# Substitutions in an antibody Fv designed against ParE

The target was plasmid stabilization system protein ParE from Prolixibacter: MTQRKVILTPKAENEFSQLRKFLSGEWSPRVGTNLERKIDWLLEELVQNPESFPTTTSGDYHVARPGRTTSVFFTFDDREICIQSIVDTRLNPKVNNS

The starting Fv, numbered sequentially along each chain, was: VH: QVQLQESGPGLVAPSQSLSITCTVSGFSLTKADVNWVRQPPGKGLEWLGMILSDGDTYYNSALKSRLSISKDNSKSQVFLKMNSLHTDDTARYYCARENDFEYAYWGQGTTVTVSS VL: DIVLTQSPASLSASVGETVTITCRASGNINGNLAWYQQKQGKSPQLLVYYAPILQDGVPSRFSGSGSGTQYSLKINSLQPDDFGSYYCQHLSHDTDTFGGGTKLEIK

Here is the predicted structure of the unmutated complex.
Amino acid sequence: MTQRKVILTPKAENEFSQLRKFLSGEWSPRVGTNLERKIDWLLEELVQNPESFPTTTSGDYHVARPGRTTSVFFTFDDREICIQSIVDTRLNPKVNNS
Amino acid sequence: QVQLQESGPGLVAPSQSLSITCTVSGFSLTKADVNWVRQPPGKGLEWLGMILSDGDTYYNSALKSRLSISKDNSKSQVFLKMNSLHTDDTARYYCARENDFEYAYWGQGTTVTVSS
Amino acid sequence: DIVLTQSPASLSASVGETVTITCRASGNINGNLAWYQQKQGKSPQLLVYYAPILQDGVPSRFSGSGSGTQYSLKINSLQPDDFGSYYCQHLSHDTDTFGGGTKLEIK
């Protein structure tokens, strides 16, 4: 087996679908397309070297930040990379600047 | 059609303040981030700072004490202010729209000369 | 803050040649890198973003590659219009940084 499989949890699939629709509708189709392109590139990078991405403070997840506003939380083992969550500050803005 | 246009003073004396206005059209400042970049004559690009769609600002750490970025969403204008000018601040100043990691749209730039 | 080191600082090449420009980051930037072309007297123009993604309308003879701390821009079959300056840029959540630039001149 030469590569890990990449899977998305149902949560991550729903979050990505919601984010793509939001950006395409409320921002522009180009912003939605750029999200798709960046996620596709990120998944290829994760397959090659998931260890290069930092862990969260809790240590429960690794995080990739494809750009300024999007965060992708994932876990992995020898066989799989599991995308646990995809969030974006444009859809989930900061509360009270905390 | 997306456009950005910088308007500045041209010539400014040392120790004074610089004010540049970036006027935008074809998009809303509530749906894009705007960055300021300068280029001294014959030199490379230097990032100055940005104002996000939500109004948060971030600055180049070396210049932060002298910089202020603000905007007026209803007028489609972004403002750059730099205090305590030196002759080293002579440069062409650009504003650029960032939309998810791409500065695909730049103004033509405005040249500011800091000289007595 | 991340520091970007571009090399070479200048490069001479002939029409039809293939050239490669490199950009090294002081820490892992995980593909958050863009490339710009600037012709003399003009504003910078986006070529490539998020490492290999080609901006719409940019000819396919331009390509970006790299990962981690090492990134490259390759220009196949140079055209007369390709001569000028090239900059890499790292974008993060709170800062942006440009490389020092590469001047590409006609031999």

All structures and binding outcomes here were model predictions, and experiments might show something different.

Step 1. Heavy S53D, compared with the running best (at this point the starting design), produced equivalent predicted binding. Heavy S53 in CDR-H2 only grazed target W27, and the aspartate found no lasting partner. Such a marginal contact apparently cost little to lose, and the substitution was not kept.

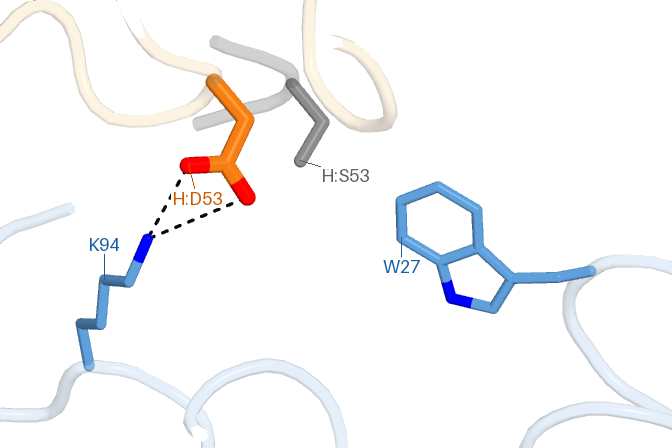
Heavy S53D is shown near target W27 and K94, with the old side chain gray, the new one orange and target residues blue. Each close-up shows one of several predicted models, with close polar atoms joined by dashes; some don't hold up in repeat predictions, and the text doesn't count them.

Step 2. For light D56S, predicted affinity showed no real departure from the running best. Light D56 in CDR-L2 formed salt bridges with target R30 and R37, and serine held neither. Ion pairs can contribute little overall when water solvates the separated charges well, which may have applied here. Aspartate stayed.

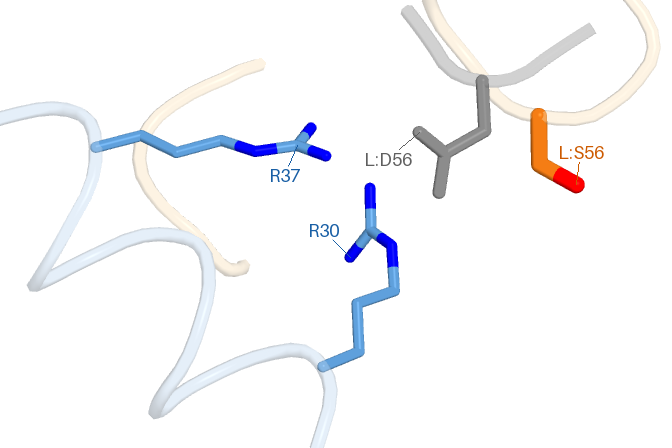
Light D56S is shown with target R30 and R37.

Step 3. The heavy L52D variant was expected to bind about as well as the running best. The CDR-H2 leucine brushed target R68, whereas aspartate made no steady contact despite its complementary charge. Elsewhere, light N28 gained a hydrogen bond to target S52. Placing an acid near an arginine did not guarantee a salt bridge, and leucine was retained.

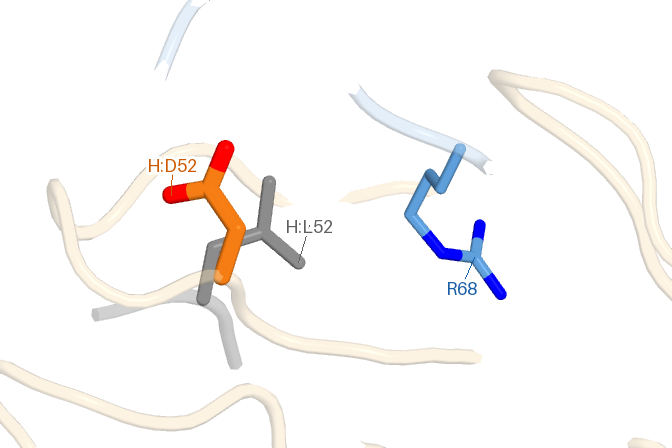
Heavy L52D is shown beside target R68.

Step 4. With heavy K31Y in place, modelled binding was weaker than for the running best. Heavy K31 in CDR-H1 paired with the charge of target E26, hydrogen-bonded to its backbone and lay against target W27. The variant could not be placed reliably, so its contacts were unknown. Tyrosine lacks the positive charge needed for that salt bridge, a plausible reason for the loss. Lysine stayed.

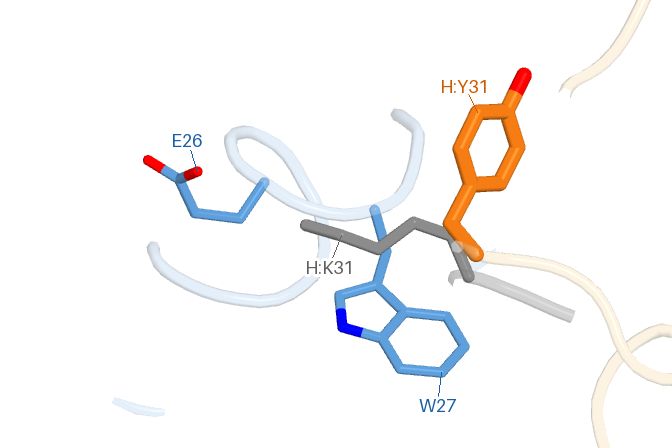
Heavy K31Y is shown with target E26 and W27.

Step 5. Against the running best, light S92G likely tied on predicted binding. This CDR-L3 position hydrogen-bonded to target R68 through its backbone, and glycine did the same, suggesting that the serine side chain was dispensable. Heavy D100 also gained contact with target V31. The substitution was set aside.

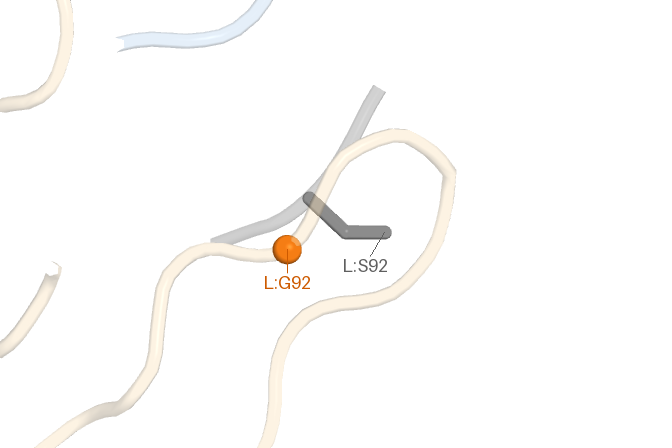
The site of light S92G is shown, with no target residue close enough to draw.

Step 6. The computed outcome of light Q55D for engagement of the target was an improvement. In CDR-L2, glutamine's hydrogen bond to target R30 became a salt bridge, and the charge pairing probably explained the gain. Heavy K31 also settled against target E26, while heavy E98 and F101 lost packing against target R68. This variant became the running best.

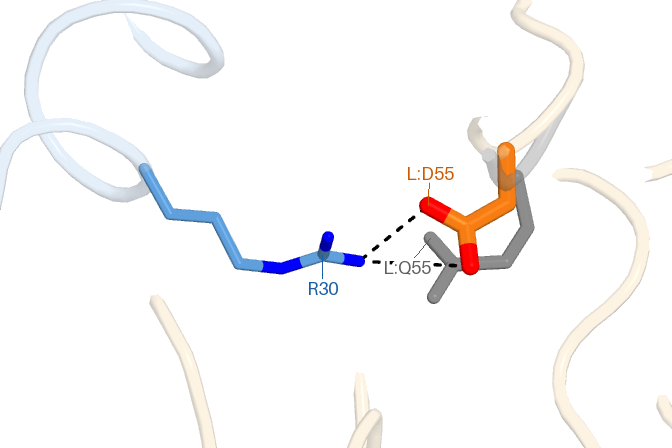
Light Q55D is shown beside target R30.

Step 7. Light N30F + light D55Q, compared with the running best, produced looser predicted binding. In CDR-L1, asparagine had rested against target F53, and phenylalanine reached both F53 and P54. However, the restored glutamine at light 55 only skimmed target R30, and heavy K31 lost its packing against target E26. Giving up the salt bridge was the likely cost, although the phenylalanine's own effect was not isolated. Neither substitution was kept.

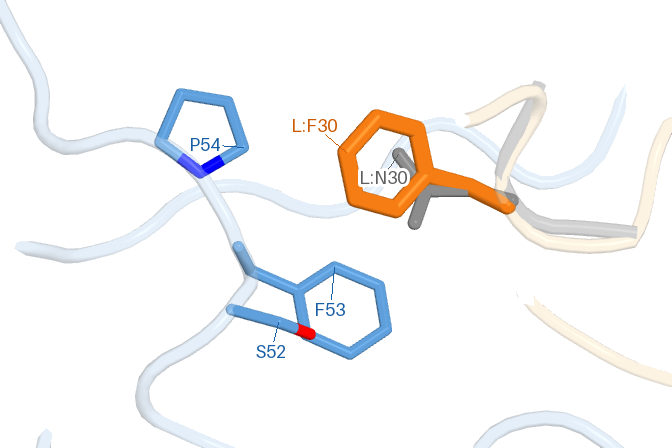
Light N30F is shown with target S52, F53 and P54.

Step 8. For light Y49G, predicted affinity declined from the running best. This framework tyrosine hydrogen-bonded to target N34 and R37 and lay against N34 and K38; glycine replaced none of that. Heavy E102 also lost its hydrogen bond to target N34. New packing by heavy E98 against target R68 and heavy F101 against target K38 apparently could not compensate for the missing ring and hydroxyl. Tyrosine stayed.

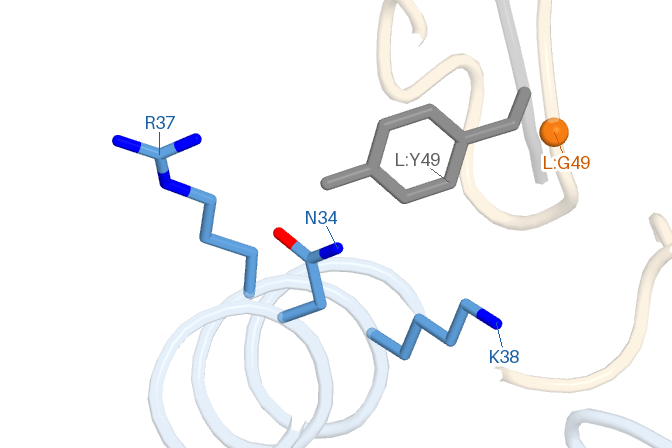
Light Y49G is shown with target N34, R37 and K38.

Step 9. The light D94A variant was expected to bind about as well as the running best. The CDR-L3 aspartate had no stable target partner, and alanine made only glancing contact with target R68. Heavy K31 lost its packing against target E26 without evident cost. Light 94 seemed peripheral, and the running best stood.

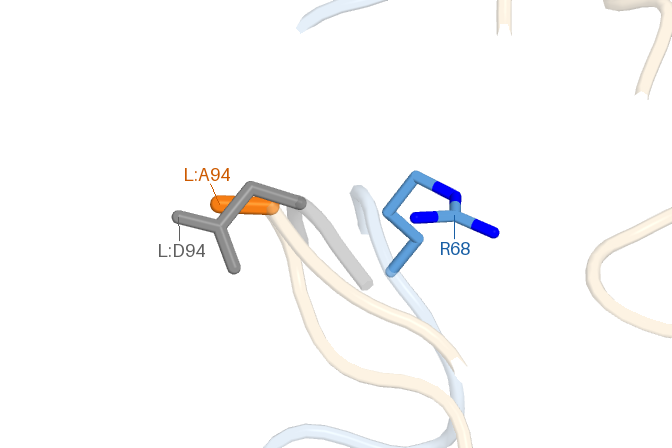
Light D94A is shown near target R68.

Step 10. With light I53R in place, predicted binding was far weaker than for the running best. The CDR-L2 isoleucine nestled against target R37, K38 and W41, while the variant yielded no trustworthy model of the complex. A hydrophobic side chain can rest on the hydrocarbon stems of arginine and lysine, whereas a longer, positive one might have brought crowding and repulsion. The substitution was dropped.

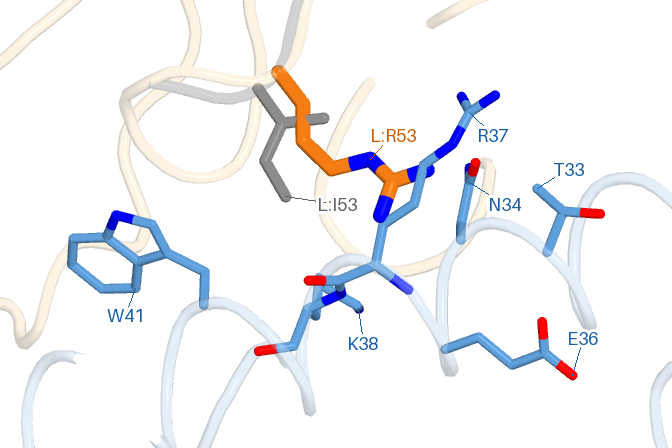
Light I53R is overlaid on the earlier design's pose, near target residues including R37, K38 and W41.

Step 11. Against the running best, heavy Y105A + light D96P likely lost on predicted binding. In CDR-H3, alanine gave up the tyrosine's faint contact with target R30. In CDR-L3, proline removed a salt bridge to target R68 and made no steady contact of its own. That bridge looked like the larger sacrifice, but either substitution could also have disturbed its loop, and their effects were not separated. Both were discarded.

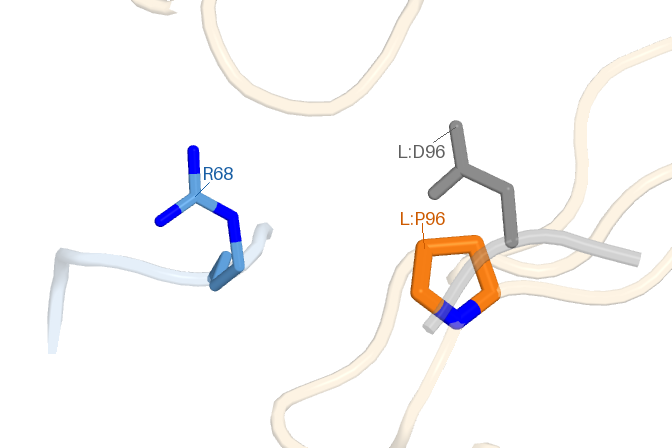
Light D96P is shown beside target R68.

Step 12. The computed outcome of heavy D100N for engagement of the target was an improvement. The CDR-H3 aspartate had formed salt bridges with target K38 and R90. Asparagine kept the hydrogen bond from its backbone to K38 and the packing against R90, and now hydrogen-bonded to R90. Heavy F101 also regained packing against target R68. These contacts did not clearly explain the gain, though a neutral amide may have been cheaper to withdraw from water. The substitution joined light Q55D in the running best.

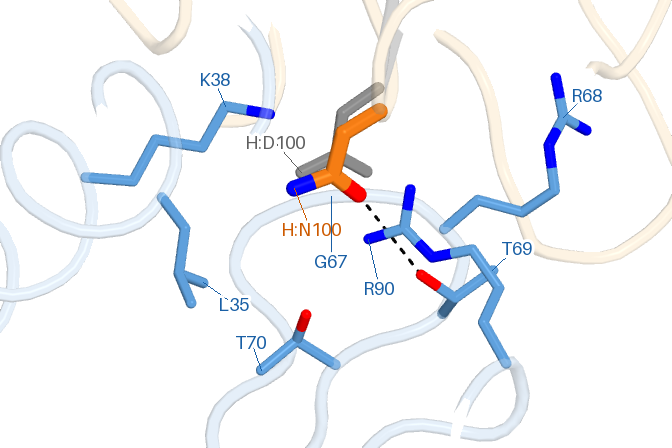
Heavy D100N is shown among target residues including K38, G67, R68 and R90.

Step 13. Light I53L, compared with the running best, produced tighter predicted binding. Leucine still lay against target R37 and K38 but no longer against W41, and heavy K31 gained a hydrogen bond to the backbone of target E26. Taken with the arginine result, this suggested a site suited to an uncharged, aliphatic side chain, where leucine's different branching perhaps fitted more comfortably. Leucine was carried forward.

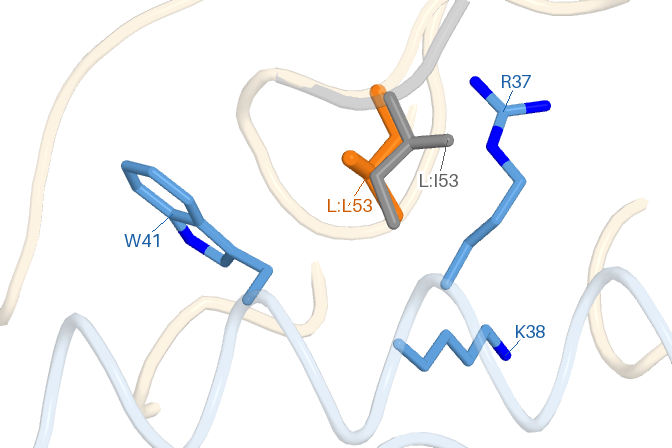
Light I53L is shown with target R37, K38 and W41.

Step 14. For heavy F101T + light D56E, predicted affinity was essentially unchanged from the running best. In CDR-H3, threonine preserved the phenylalanine's packing against target G67 and R68 and exchanged packing against K38 for a hydrogen bond. At light 56, the longer glutamate moved the salt bridge from target R37 to R30. These could have been even trades or opposing effects that cancelled. Neither was adopted.

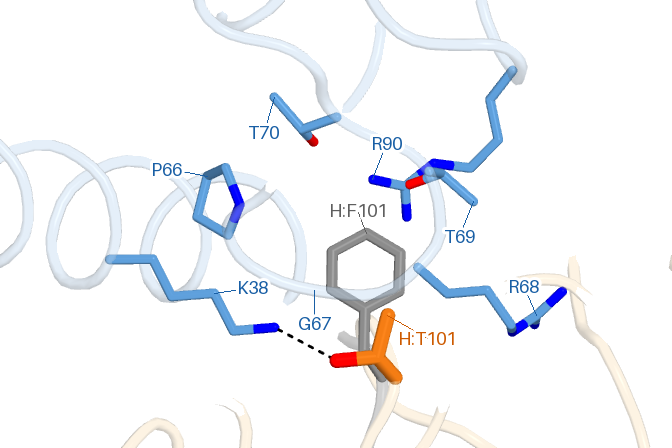
Heavy F101T is shown among target residues including K38, P66, G67 and R68.

Step 15. The heavy N99D + light G31L variant was expected to bind more tightly than the running best. Heavy N99 in CDR-H3 had only brushed target R30, V31 and N34; aspartate formed a salt bridge with R30 and rested against V31. In CDR-L1, leucine reached target E45 where glycine had made no steady contact. Elsewhere, heavy L52 packed against target R68, and heavy N100 met target G67 and hydrogen-bonded to the R68 backbone, while light N32 lost its bond to the G67 backbone. Charge pairing and added surface could each have helped, but neither was tested alone. Both substitutions were kept.

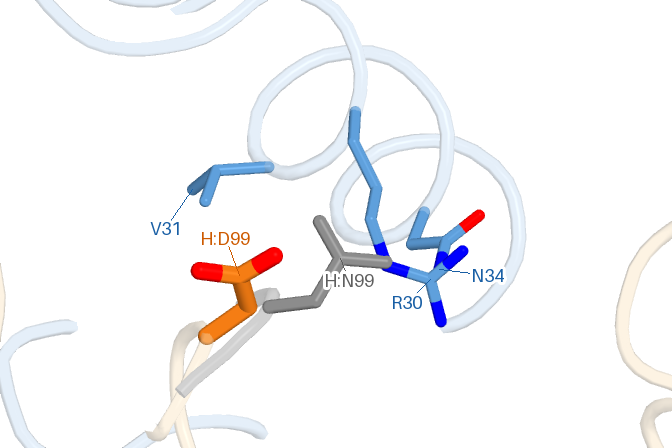
Heavy N99D is shown with target R30, V31 and N34.

Step 16. With light P52T in place, modelled binding was weaker than for the running best. The CDR-L2 proline sat against target W41, and threonine kept that contact while adding a hydrogen bond to it. However, heavy E102 lost its salt bridge to target R30. That loss, or the removal of proline's backbone restraint, may have outweighed the new bond. Proline stayed.

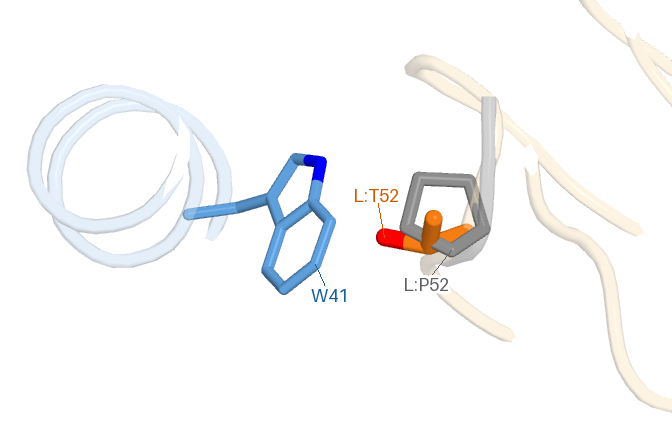
Light P52T is shown beside target W41.

The overall best design came from step 15 and carried heavy N99D + heavy D100N + light G31L + light I53L + light Q55D. It was predicted to bind far better than the starting design, with a confidently modelled interface.

Its sequence was: VH: QVQLQESGPGLVAPSQSLSITCTVSGFSLTKADVNWVRQPPGKGLEWLGMILSDGDTYYNSALKSRLSISKDNSKSQVFLKMNSLHTDDTARYYCAREDNFEYAYWGQGTTVTVSS VL: DIVLTQSPASLSASVGETVTITCRASGNINLNLAWYQQKQGKSPQLLVYYAPLLDDGVPSRFSGSGSGTQYSLKINSLQPDDFGSYYCQHLSHDTDTFGGGTKLEIK

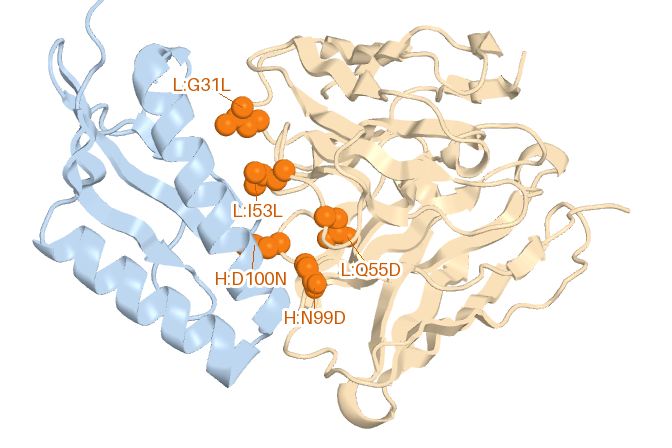
The whole final complex is shown with the target pale blue, the binder pale orange and the side chains that differ from the start as orange spheres.

Overall, the predictions favored a binder that met ParE's basic residues with selectively placed acids. Aspartate at light 55 paired with target R30, as did aspartate at heavy 99, which arrived together with a leucine at light 31 that reached target E45. Heavy E98 and light D96 paired with target R68. More negative charge was not always preferred: heavy 100 did better as neutral asparagine, and acids at heavy 52 and 53 added nothing evident.

Along the target helix from N34 to W41, the predictions favored tyrosine at light 49, proline at light 52 and an aliphatic residue at light 53, where leucine was the best tried. They also preferred lysine to tyrosine at heavy 31, beside target E26 and W27. The substitutions tried at light 56, 92 and 94 were tolerated. The clearest thing to avoid was arginine at light 53, next to target R37 and K38. Removing the light Y49 side chain was also disfavored, as were the paired substitutions that took away the acid at light 55 or light 96.